# Nanobody variants against an actinomycete ester cyclase

Target, an ester cyclase from Actinomycetes: MLATQIHQRQWKAVEKYDWEDMRSLYHPDYIYTDNTGTQFPETDTPVAVMRHLHTAFPDVRFSYQDFHSGKADTVSVVEVVCRGTHLGPLGDIPPTGRTVVSHACHVIEVRDRLIYRERDYFDTLSILRQIGAASGR

Starting nanobody (VHH): EVQLVESGGGLVQPGRSLTLSCAASGFTVDDYIMGWYRQAPGKQRELVAAITGKYIAYADSVKGRFTISRDNAKNSIYLQMNSLRPEDTALYYCARNETDENDNVHEYWGQGTQVTVSS

Backbone model:
């Protein structure tokens, strides 16, 4: 019940642009680890990340595989496919009008019924190649 | 077969206007993300404007001066270019660009139409 249900609520909040509901899910001692291993302890980081995603890809859509629990239902893992069109700034990269498909493995760890740790695994080079911002296509 | 044919380019003075047209065949423009791109000599191709469903995007350099539009009856997209500047000089392309779920890039480009803004 616990980790996978909180995980599904997190992604439902993302899909609905419900940033207030999303913010309610995070533990005070939360840490986000991005796909480079860099850690961000601020509890507003996940909302900021999702707002930037919606800015760069205003039509973004998500498809989920099954949510998998581990560690006595304190860890949840989902494979997510993100699809969108690069119609806004992505960091310093101006919009390219290209569609992007990104595959991610998204992991949360729950403590006290709140998201305590979050890790994101996705391929930045694939995204850059699809929008034409990297050589070697 | 997907085909895109641009027209409407030419030589114009700064401050003047042009309308570019792109006639599409082999698909329905309303079903896809369509865009205008430009490439100046020695520069990379850049997005000028894109249109899909209810979303329209513009490059910062053209906001307020250029307008993209779609005419589904003629299966065409247009670029109204007002207040043209010398830096708008480029080869302008109509395009449909997409990446499928297997990361395969599908690029469909016209041959381009030249716009030259010069005194």
């Amino acid at each position: 019940m616990l980790a996978t249900q909180i995980h599904q609520r997190q992604w439902k909040a993302v899909e609905k642009y419900d940033w207030e509901d999303m913010r309610s899910l995070y533990h005070p001692d939360y840490i986000y680890t991005d796909n480079t291993g860099t850690q961000f302890p601020e509890t507003d980081t996940p909302v900021a990340v999702m707002r930037h995603l919606h800015t760069a890809f205003p039509d973004v859509r998500f498809s989920y595989q099954d949510f998998h629990s581990g560690k006595a239902d304190t860890v949840s893992v989902v494979e997510v496919v993100c699809r969108g069109t690069h119609l806004g700034p992505l960091g310093d990269i101006p919009p390219t009008g290209r569609t992007v498909v990104s595959h991610a493995c998204h992991v949360i760890e729950v403590r006290d019924r709140l998201i305590y740790r979050e890790r994101d695994y996705f391929d930045t080079l694939s995204i850059l190649r699809q929008i034409g911002a990297a050589s070697g296509r | 077969e997907v085909q895109l044919v641009e027209s409407g380019g030419g030589l114009v003075q700064p401050g003047r206007s042009l309308t570019l047209s792109c006639a599409a065949s082999g698909f329905t423009v309303d079903d896809y993300i369509m865009g205008w791109y430009r490439q100046a000599p020695g520069k990379q191709r850049e997005l000028v404007a894109a249109i899909t469903g209810k979303y329209i995007a513009y490059a910062d350099s053209v906001k307020g001066r250029f307008t993209i539009s779609r005419d589904n009856a003629k299966n065409s997209i247009y670029l109204q270019m007002n207040s043209l500047r010398p830096e708008d000089t480029a080869l302008y392309y109509c395009a449909r660009n997409e990446t499928d779920e297997n990361d395969n890039v599908h690029e469909y480009w016209g041959q381009g139409t030249q716009v030259t803004v010069s005194s």

The site takes in the target's strand residues Arg83, Thr85, Gly97, Arg98, Thr99 and Val101, along with loop residues Pro58, Asp59, Leu87, Pro95 and Thr96. All structures and outcomes here are computed, and none rests on a measured affinity. Numbering is sequential along each chain and follows no antibody scheme. Every swap is made in the binder and compared with the parent, the best design so far.

Variant 1. Versus the starting parent, Ile33Ser in CDR1 is predicted to bind far better. The start cannot be placed reliably on the target, whereas Ser33 hydrogen-bonds to the backbone of target Gly97. A small hydroxyl probably suits this exposed backbone better than a branched hydrocarbon does. The swap is carried forward.

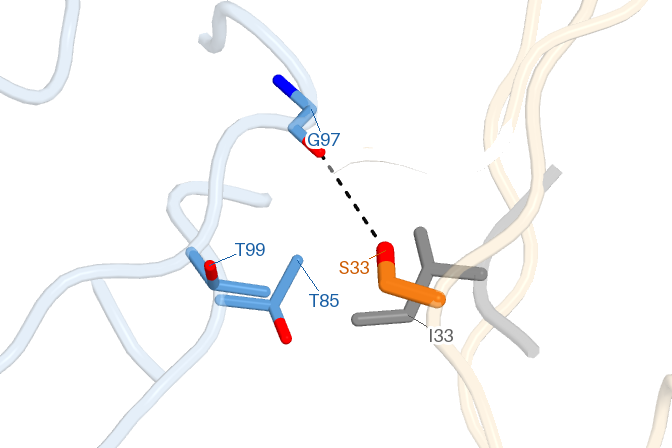
Ile33Ser, with the old side chain in gray, the new one in orange, and target Thr85, Gly97 and Thr99 in blue. Each close-up shows one of several predicted models, with close polar atoms joined by dashes; the text goes by what most predictions agree on, which may be fewer bonds.

Variant 2. The binder with Tyr55Arg in CDR2 is a weaker predicted hit than the parent. Both residues hydrogen-bond to the backbone of target Pro58 and rest against target Pro58 and Asp59. Arginine also reaches target Leu87, and binder Asn97 gains a hydrogen bond to the backbone of target Thr99. These extra contacts do not explain the decline, though a flat ring may fit this loop better than a flexible, charged chain. Tyr55 stays.

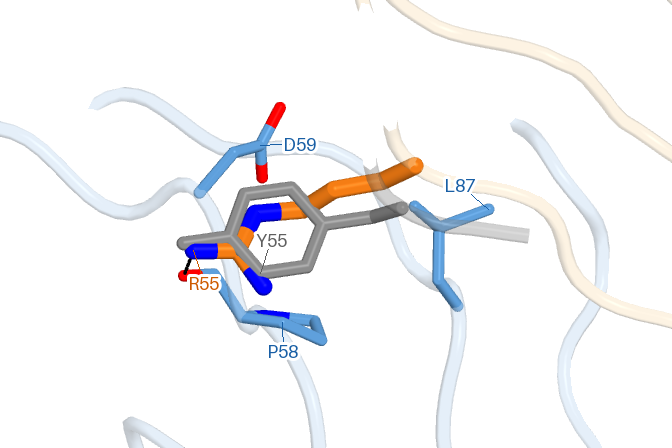
Tyr55Arg with target Pro58, Asp59 and Leu87.

Variant 3. Val105Thr in CDR3, computed outcome: likely tighter than the parent. Valine only grazes target Arg129, and threonine has no lasting target contact. Elsewhere, the backbone of binder Glu98 gains a hydrogen bond to target Thr99. The benefit may be indirect, with a polar residue of similar size helping CDR3 settle. Thr105 joins Ser33 in the parent.

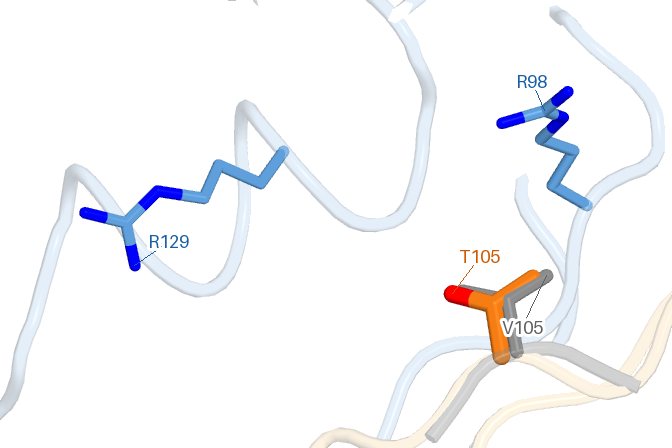
Val105Thr with target Arg98 and Arg129.

Variant 4. With Thr99His in CDR3, the binder is expected to hold the target less firmly. Both side chains lie against target Val101, so the contacts offer no clear cause. The larger imidazole ring may fit beside this strand less comfortably than compact threonine. The binder keeps Thr99.

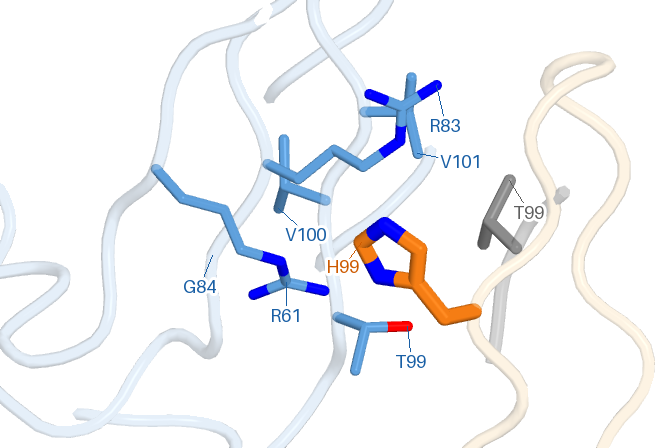
Thr99His, with the old binder laid onto the new pose, near target Arg83, Thr99, Val100 and Val101.

Variant 5. In short, the prediction for Asn97Ile in CDR3 is far worse. Isoleucine keeps asparagine's packing against target Arg98 and adds a backbone-to-backbone hydrogen bond with target Thr99, but binder Glu98 loses its backbone bond to that same residue. A branched, nonpolar side chain in place of a small amide may disturb how the loop meets the strand. The swap is dropped.

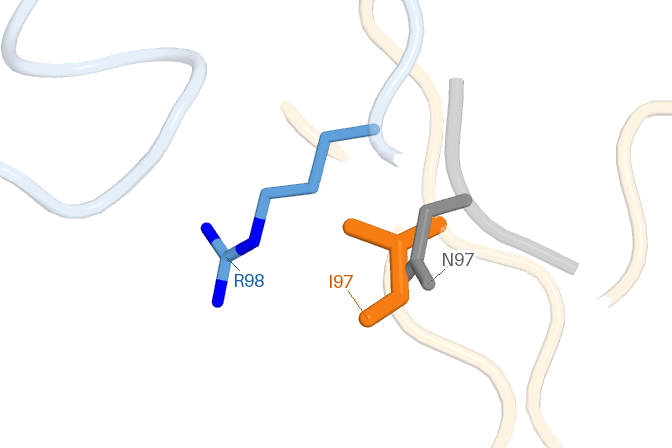
Asn97Ile beside target Arg98.

Variant 6. Versus the parent, Asn97Tyr is predicted to bind far worse. Tyrosine also lies against target Arg98, and its backbone hydrogen-bonds to target Thr99, while the bond from binder Glu98 again disappears. Two differently shaped replacements give the same result, which suggests that this position favors asparagine's small size and polar amide. Asn97 stays.

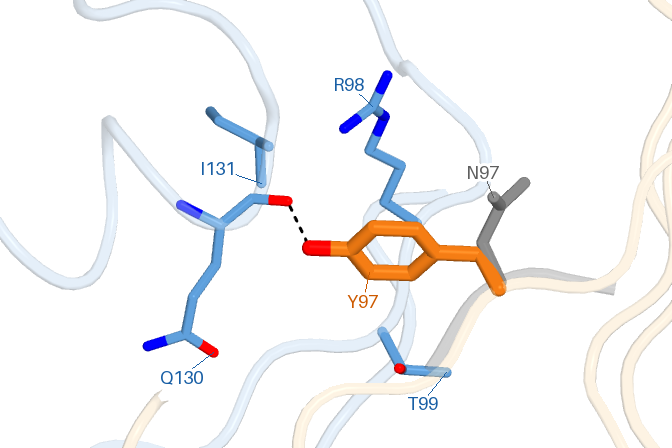
Asn97Tyr with target Arg98, Thr99, Gln130 and Ile131.

Variant 7. Ala50Leu in CDR2, computed outcome: likely far looser than the parent. Alanine just brushes target Leu87 and Gly97, and with leucine the binder has no dependable placement. Light contact need not mean spare room, and the larger side chain probably crowds the interface. Ala50 is retained.

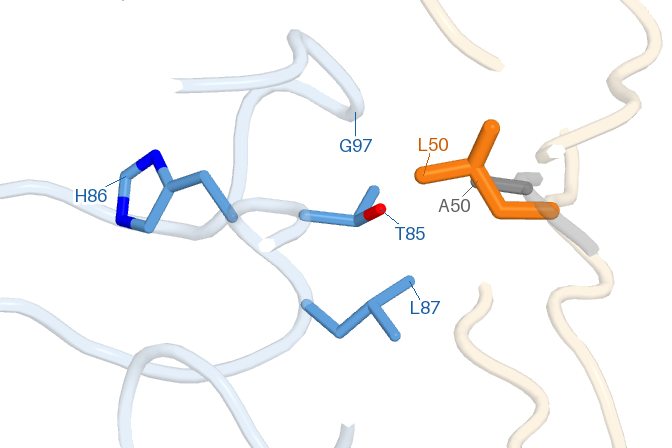
Ala50Leu with target Thr85, His86, Leu87 and Gly97.

Variant 8. With Glu101Asp in CDR3, the binder is expected to hold the target about as firmly as before. Neither acid makes a persistent target contact. Shortening the side chain by one methylene keeps its negative charge and appears to matter little. The parent keeps Glu101.

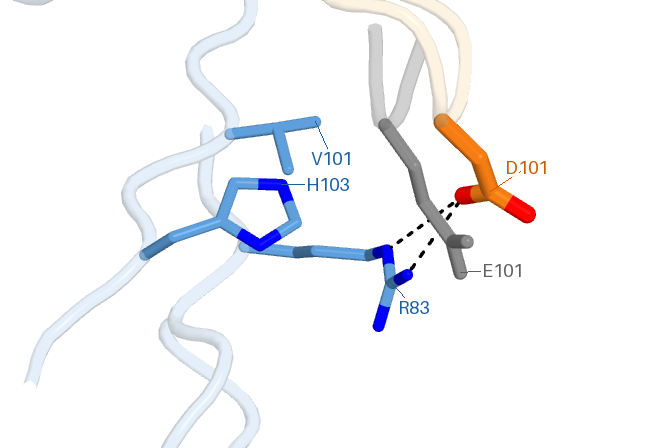
Glu101Asp with target Arg83, Val101 and His103.

Variant 9. Summed up, Asp100Lys in CDR3 is modelled as far worse. Neither residue engages the target steadily, yet the backbone bond from binder Glu98 to target Thr99 is lost. Reversing the charge may reshape this acidic loop or reduce its attraction to a site bearing target Arg83 and Arg98. Asp100 stays.

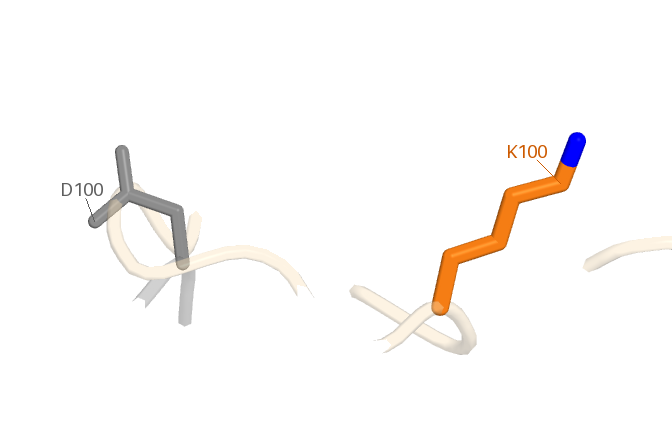
Asp100Lys, with the old binder laid onto the new pose and no target residue close enough to draw.

Variant 10. Versus the parent, Glu107Tyr in CDR3 is predicted to bind far worse. Glutamate packs against target Arg98 and forms a salt bridge with it. Tyrosine keeps the packing and offers a hydrogen bond, but a neutral hydroxyl is probably a poor substitute for a carboxylate beside arginine. The backbone bond from binder Glu98 to target Thr99 also goes. Glu107 is retained.

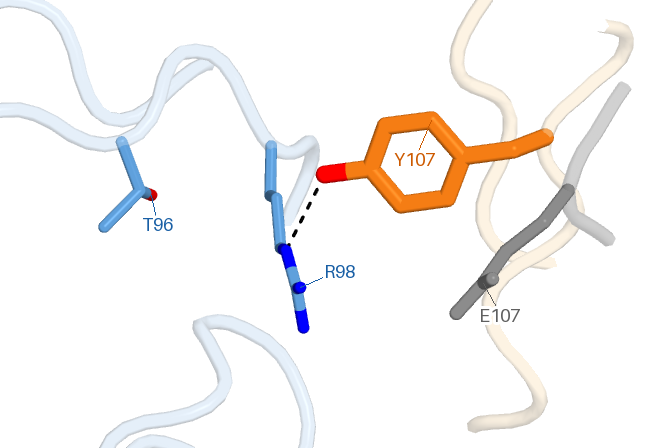
Glu107Tyr with target Thr96 and Arg98.

Variant 11. The binder with Tyr55Phe is a predicted hit comparable to the parent. Removing the hydroxyl costs the hydrogen bond to the backbone of target Pro58, while the ring still rests on target Pro58 and Asp59. Since arginine keeps that bond and fares worse, aromatic packing seems to be the main contribution here. The parent keeps Tyr55.

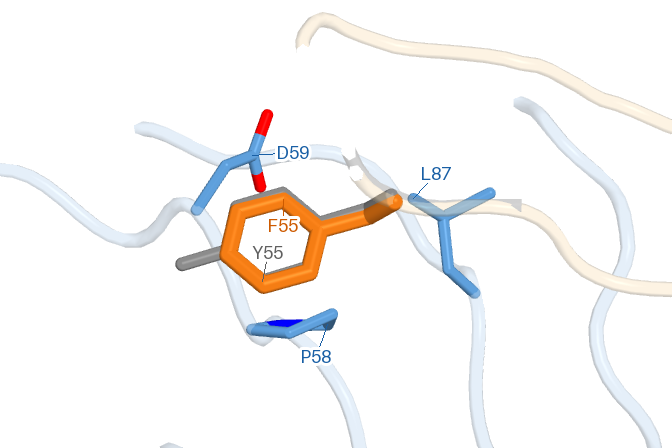
Tyr55Phe with target Pro58, Asp59 and Leu87.

Variant 12. Glu101Tyr, computed outcome: likely far looser than the parent. Tyrosine packs against target His103, where glutamate has no steady partner, so the contacts alone do not account for the drop. Given that aspartate is tolerated, the lost negative charge or the added bulk may be responsible. The swap is dropped.

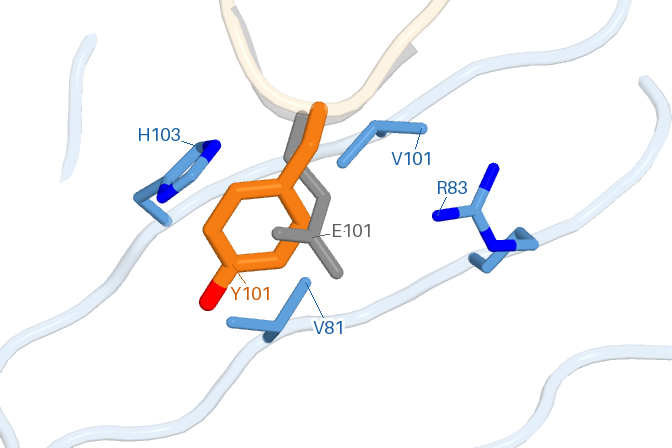
Glu101Tyr with target Val81, Arg83, Val101 and His103.

Variant 13. With Thr52Ala in CDR2, the binder is expected to hold the target more firmly. Threonine only skims target Asp59, Thr85 and Leu87. Alanine sits against target Thr85, and binder Ala57 gains packing on target Pro95. Trimming the side chain to a methyl group plausibly lets CDR2 seat more closely. Ala52 joins Ser33 and Thr105 in the parent.

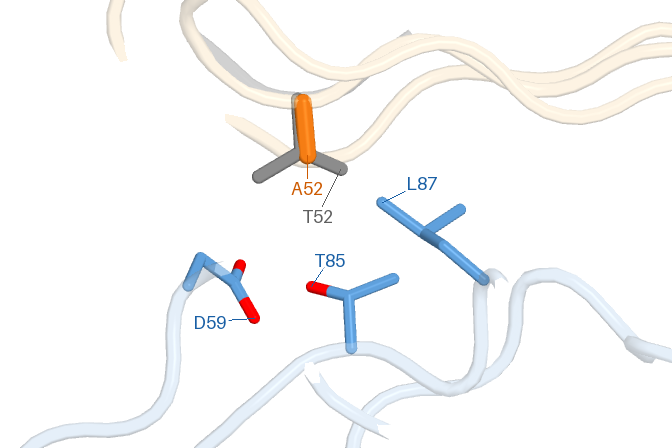
Thr52Ala with target Asp59, Thr85 and Leu87.

Variant 14. In short, the prediction for Ala50Tyr is far worse. Alanine's light touch on target Leu87 and Gly97 gives way to a complex that cannot be modelled with confidence. Aromatic and aliphatic replacements now behave alike, supporting the inference that there is little space here. Ala50 stays.

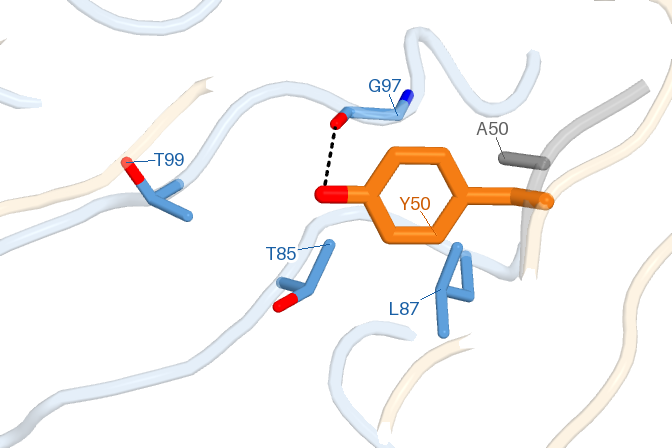
Ala50Tyr with target Thr85, Leu87, Gly97 and Thr99.

Variant 15. Versus the parent, Ala52Tyr is predicted to bind worse. Packing at this position moves from target Thr85 to target Asp59. Binder Ser33, which in the current parent touches and hydrogen-bonds to target Thr85, loses both interactions. The large ring may push this part of the binder away from the strand. Ala52 is retained.

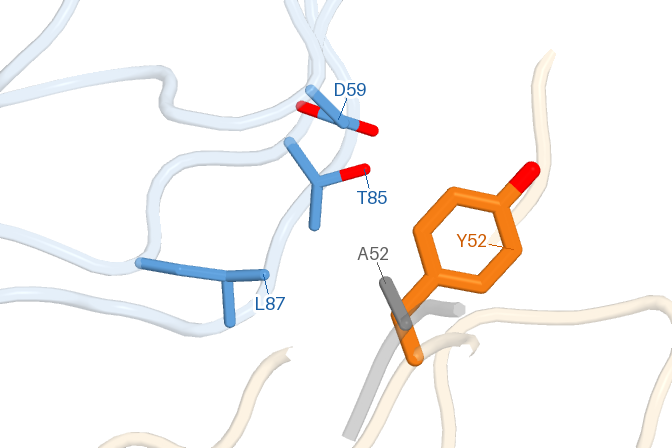
Ala52Tyr with target Asp59, Thr85 and Leu87.

Variant 16. The binder with Ala52Val is a weaker predicted hit than the parent. Valine keeps the contact with target Thr85 and adds target Leu87, and the backbone of binder Thr99 gains a hydrogen bond to target Thr99. However, binder Ser33 trades its bond and packing with target Thr85 for a bond to the backbone of target Gly97, and binder Ala57 leaves target Pro95. Threonine, tyrosine and valine all trail alanine, pointing to size as the constraint. Ala52 stays.

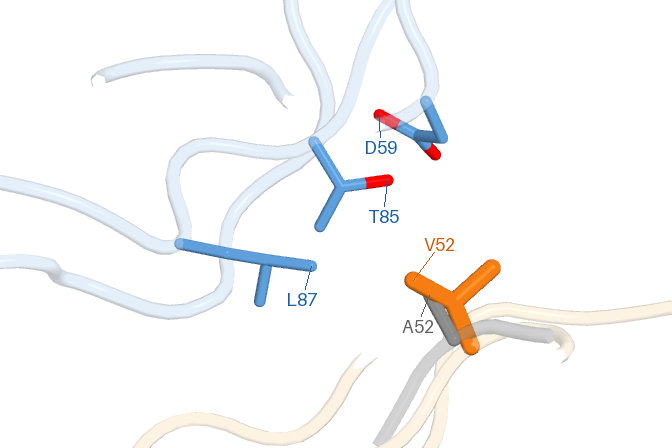
Ala52Val with target Asp59, Thr85 and Leu87.

Variant 17. Glu98Asp in CDR3, computed outcome: likely on par with the parent. Both residues hydrogen-bond to target Thr99 through their backbone, which probably explains why a shorter side chain of the same charge is tolerated. The parent keeps Glu98.

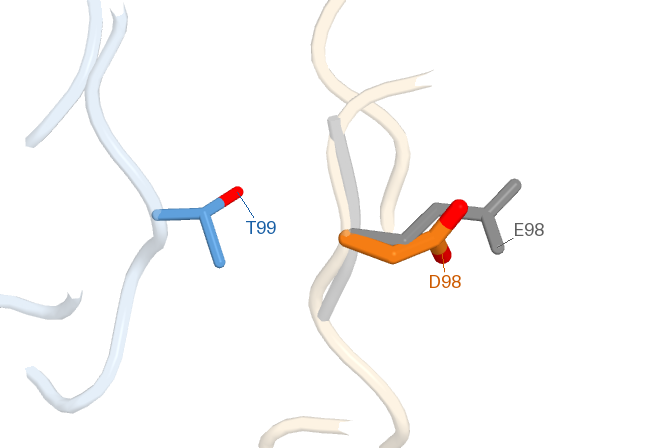
Glu98Asp beside target Thr99.

The best design overall is Ile33Ser+Thr52Ala+Val105Thr: EVQLVESGGGLVQPGRSLTLSCAASGFTVDDYSMGWYRQAPGKQRELVAAIAGKYIAYADSVKGRFTISRDNAKNSIYLQMNSLRPEDTALYYCARNETDENDNTHEYWGQGTQVTVSS

It is predicted to bind far better than the start, and its interface is modelled with moderate confidence.

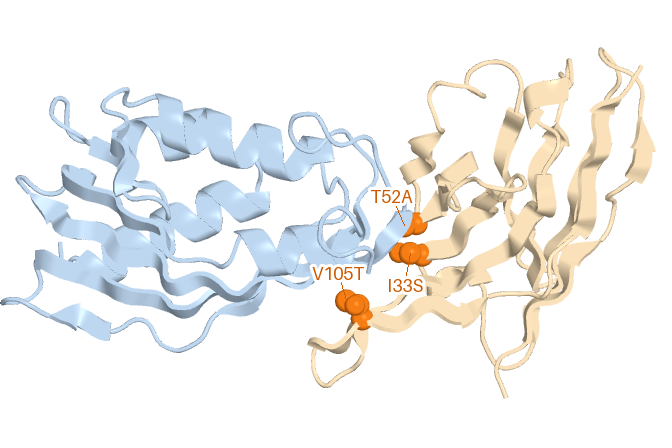
The whole final complex, with the target in pale blue, the binder in pale orange and the side chains that differ from the start as orange spheres.

The predictions favor small binder side chains facing target Thr85, Leu87 and Gly97: serine at 33 for hydrogen bonding, and alanine at 50 and 52. Position 55 does best with an aromatic ring against target Pro58 and Asp59, with or without a hydroxyl. Three untested binder residues also contact this region. Ala57 rests on target Leu87 and Pro95, framework Leu47 lies along target Pro95 to Gly97, and framework Tyr37 hydrogen-bonds to the backbone of target Thr96.

In CDR3, the predictions favor compact polar and acidic residues. In the final model, binder Asn97 packs against target Arg98 and bonds to the backbone of target Gly97, while binder Thr99 bonds to target Thr99 and touches target Val101. Binder Glu107 forms a salt bridge with target Arg98, as the untested binder Asp103 does with target Arg83. Threonine is preferred to valine at 105, and either acid serves at 98 and 101.

The changes to avoid are added bulk at binder positions 33, 50, 52, 97 and 99, arginine at 55, and loss of the acids at 100, 101 and 107. The backbone bond from binder Glu98 to target Thr99 appears worth preserving, since its loss accompanies several large predicted declines. An extra contact is not enough by itself, as several variants gain one and still rank below their parent.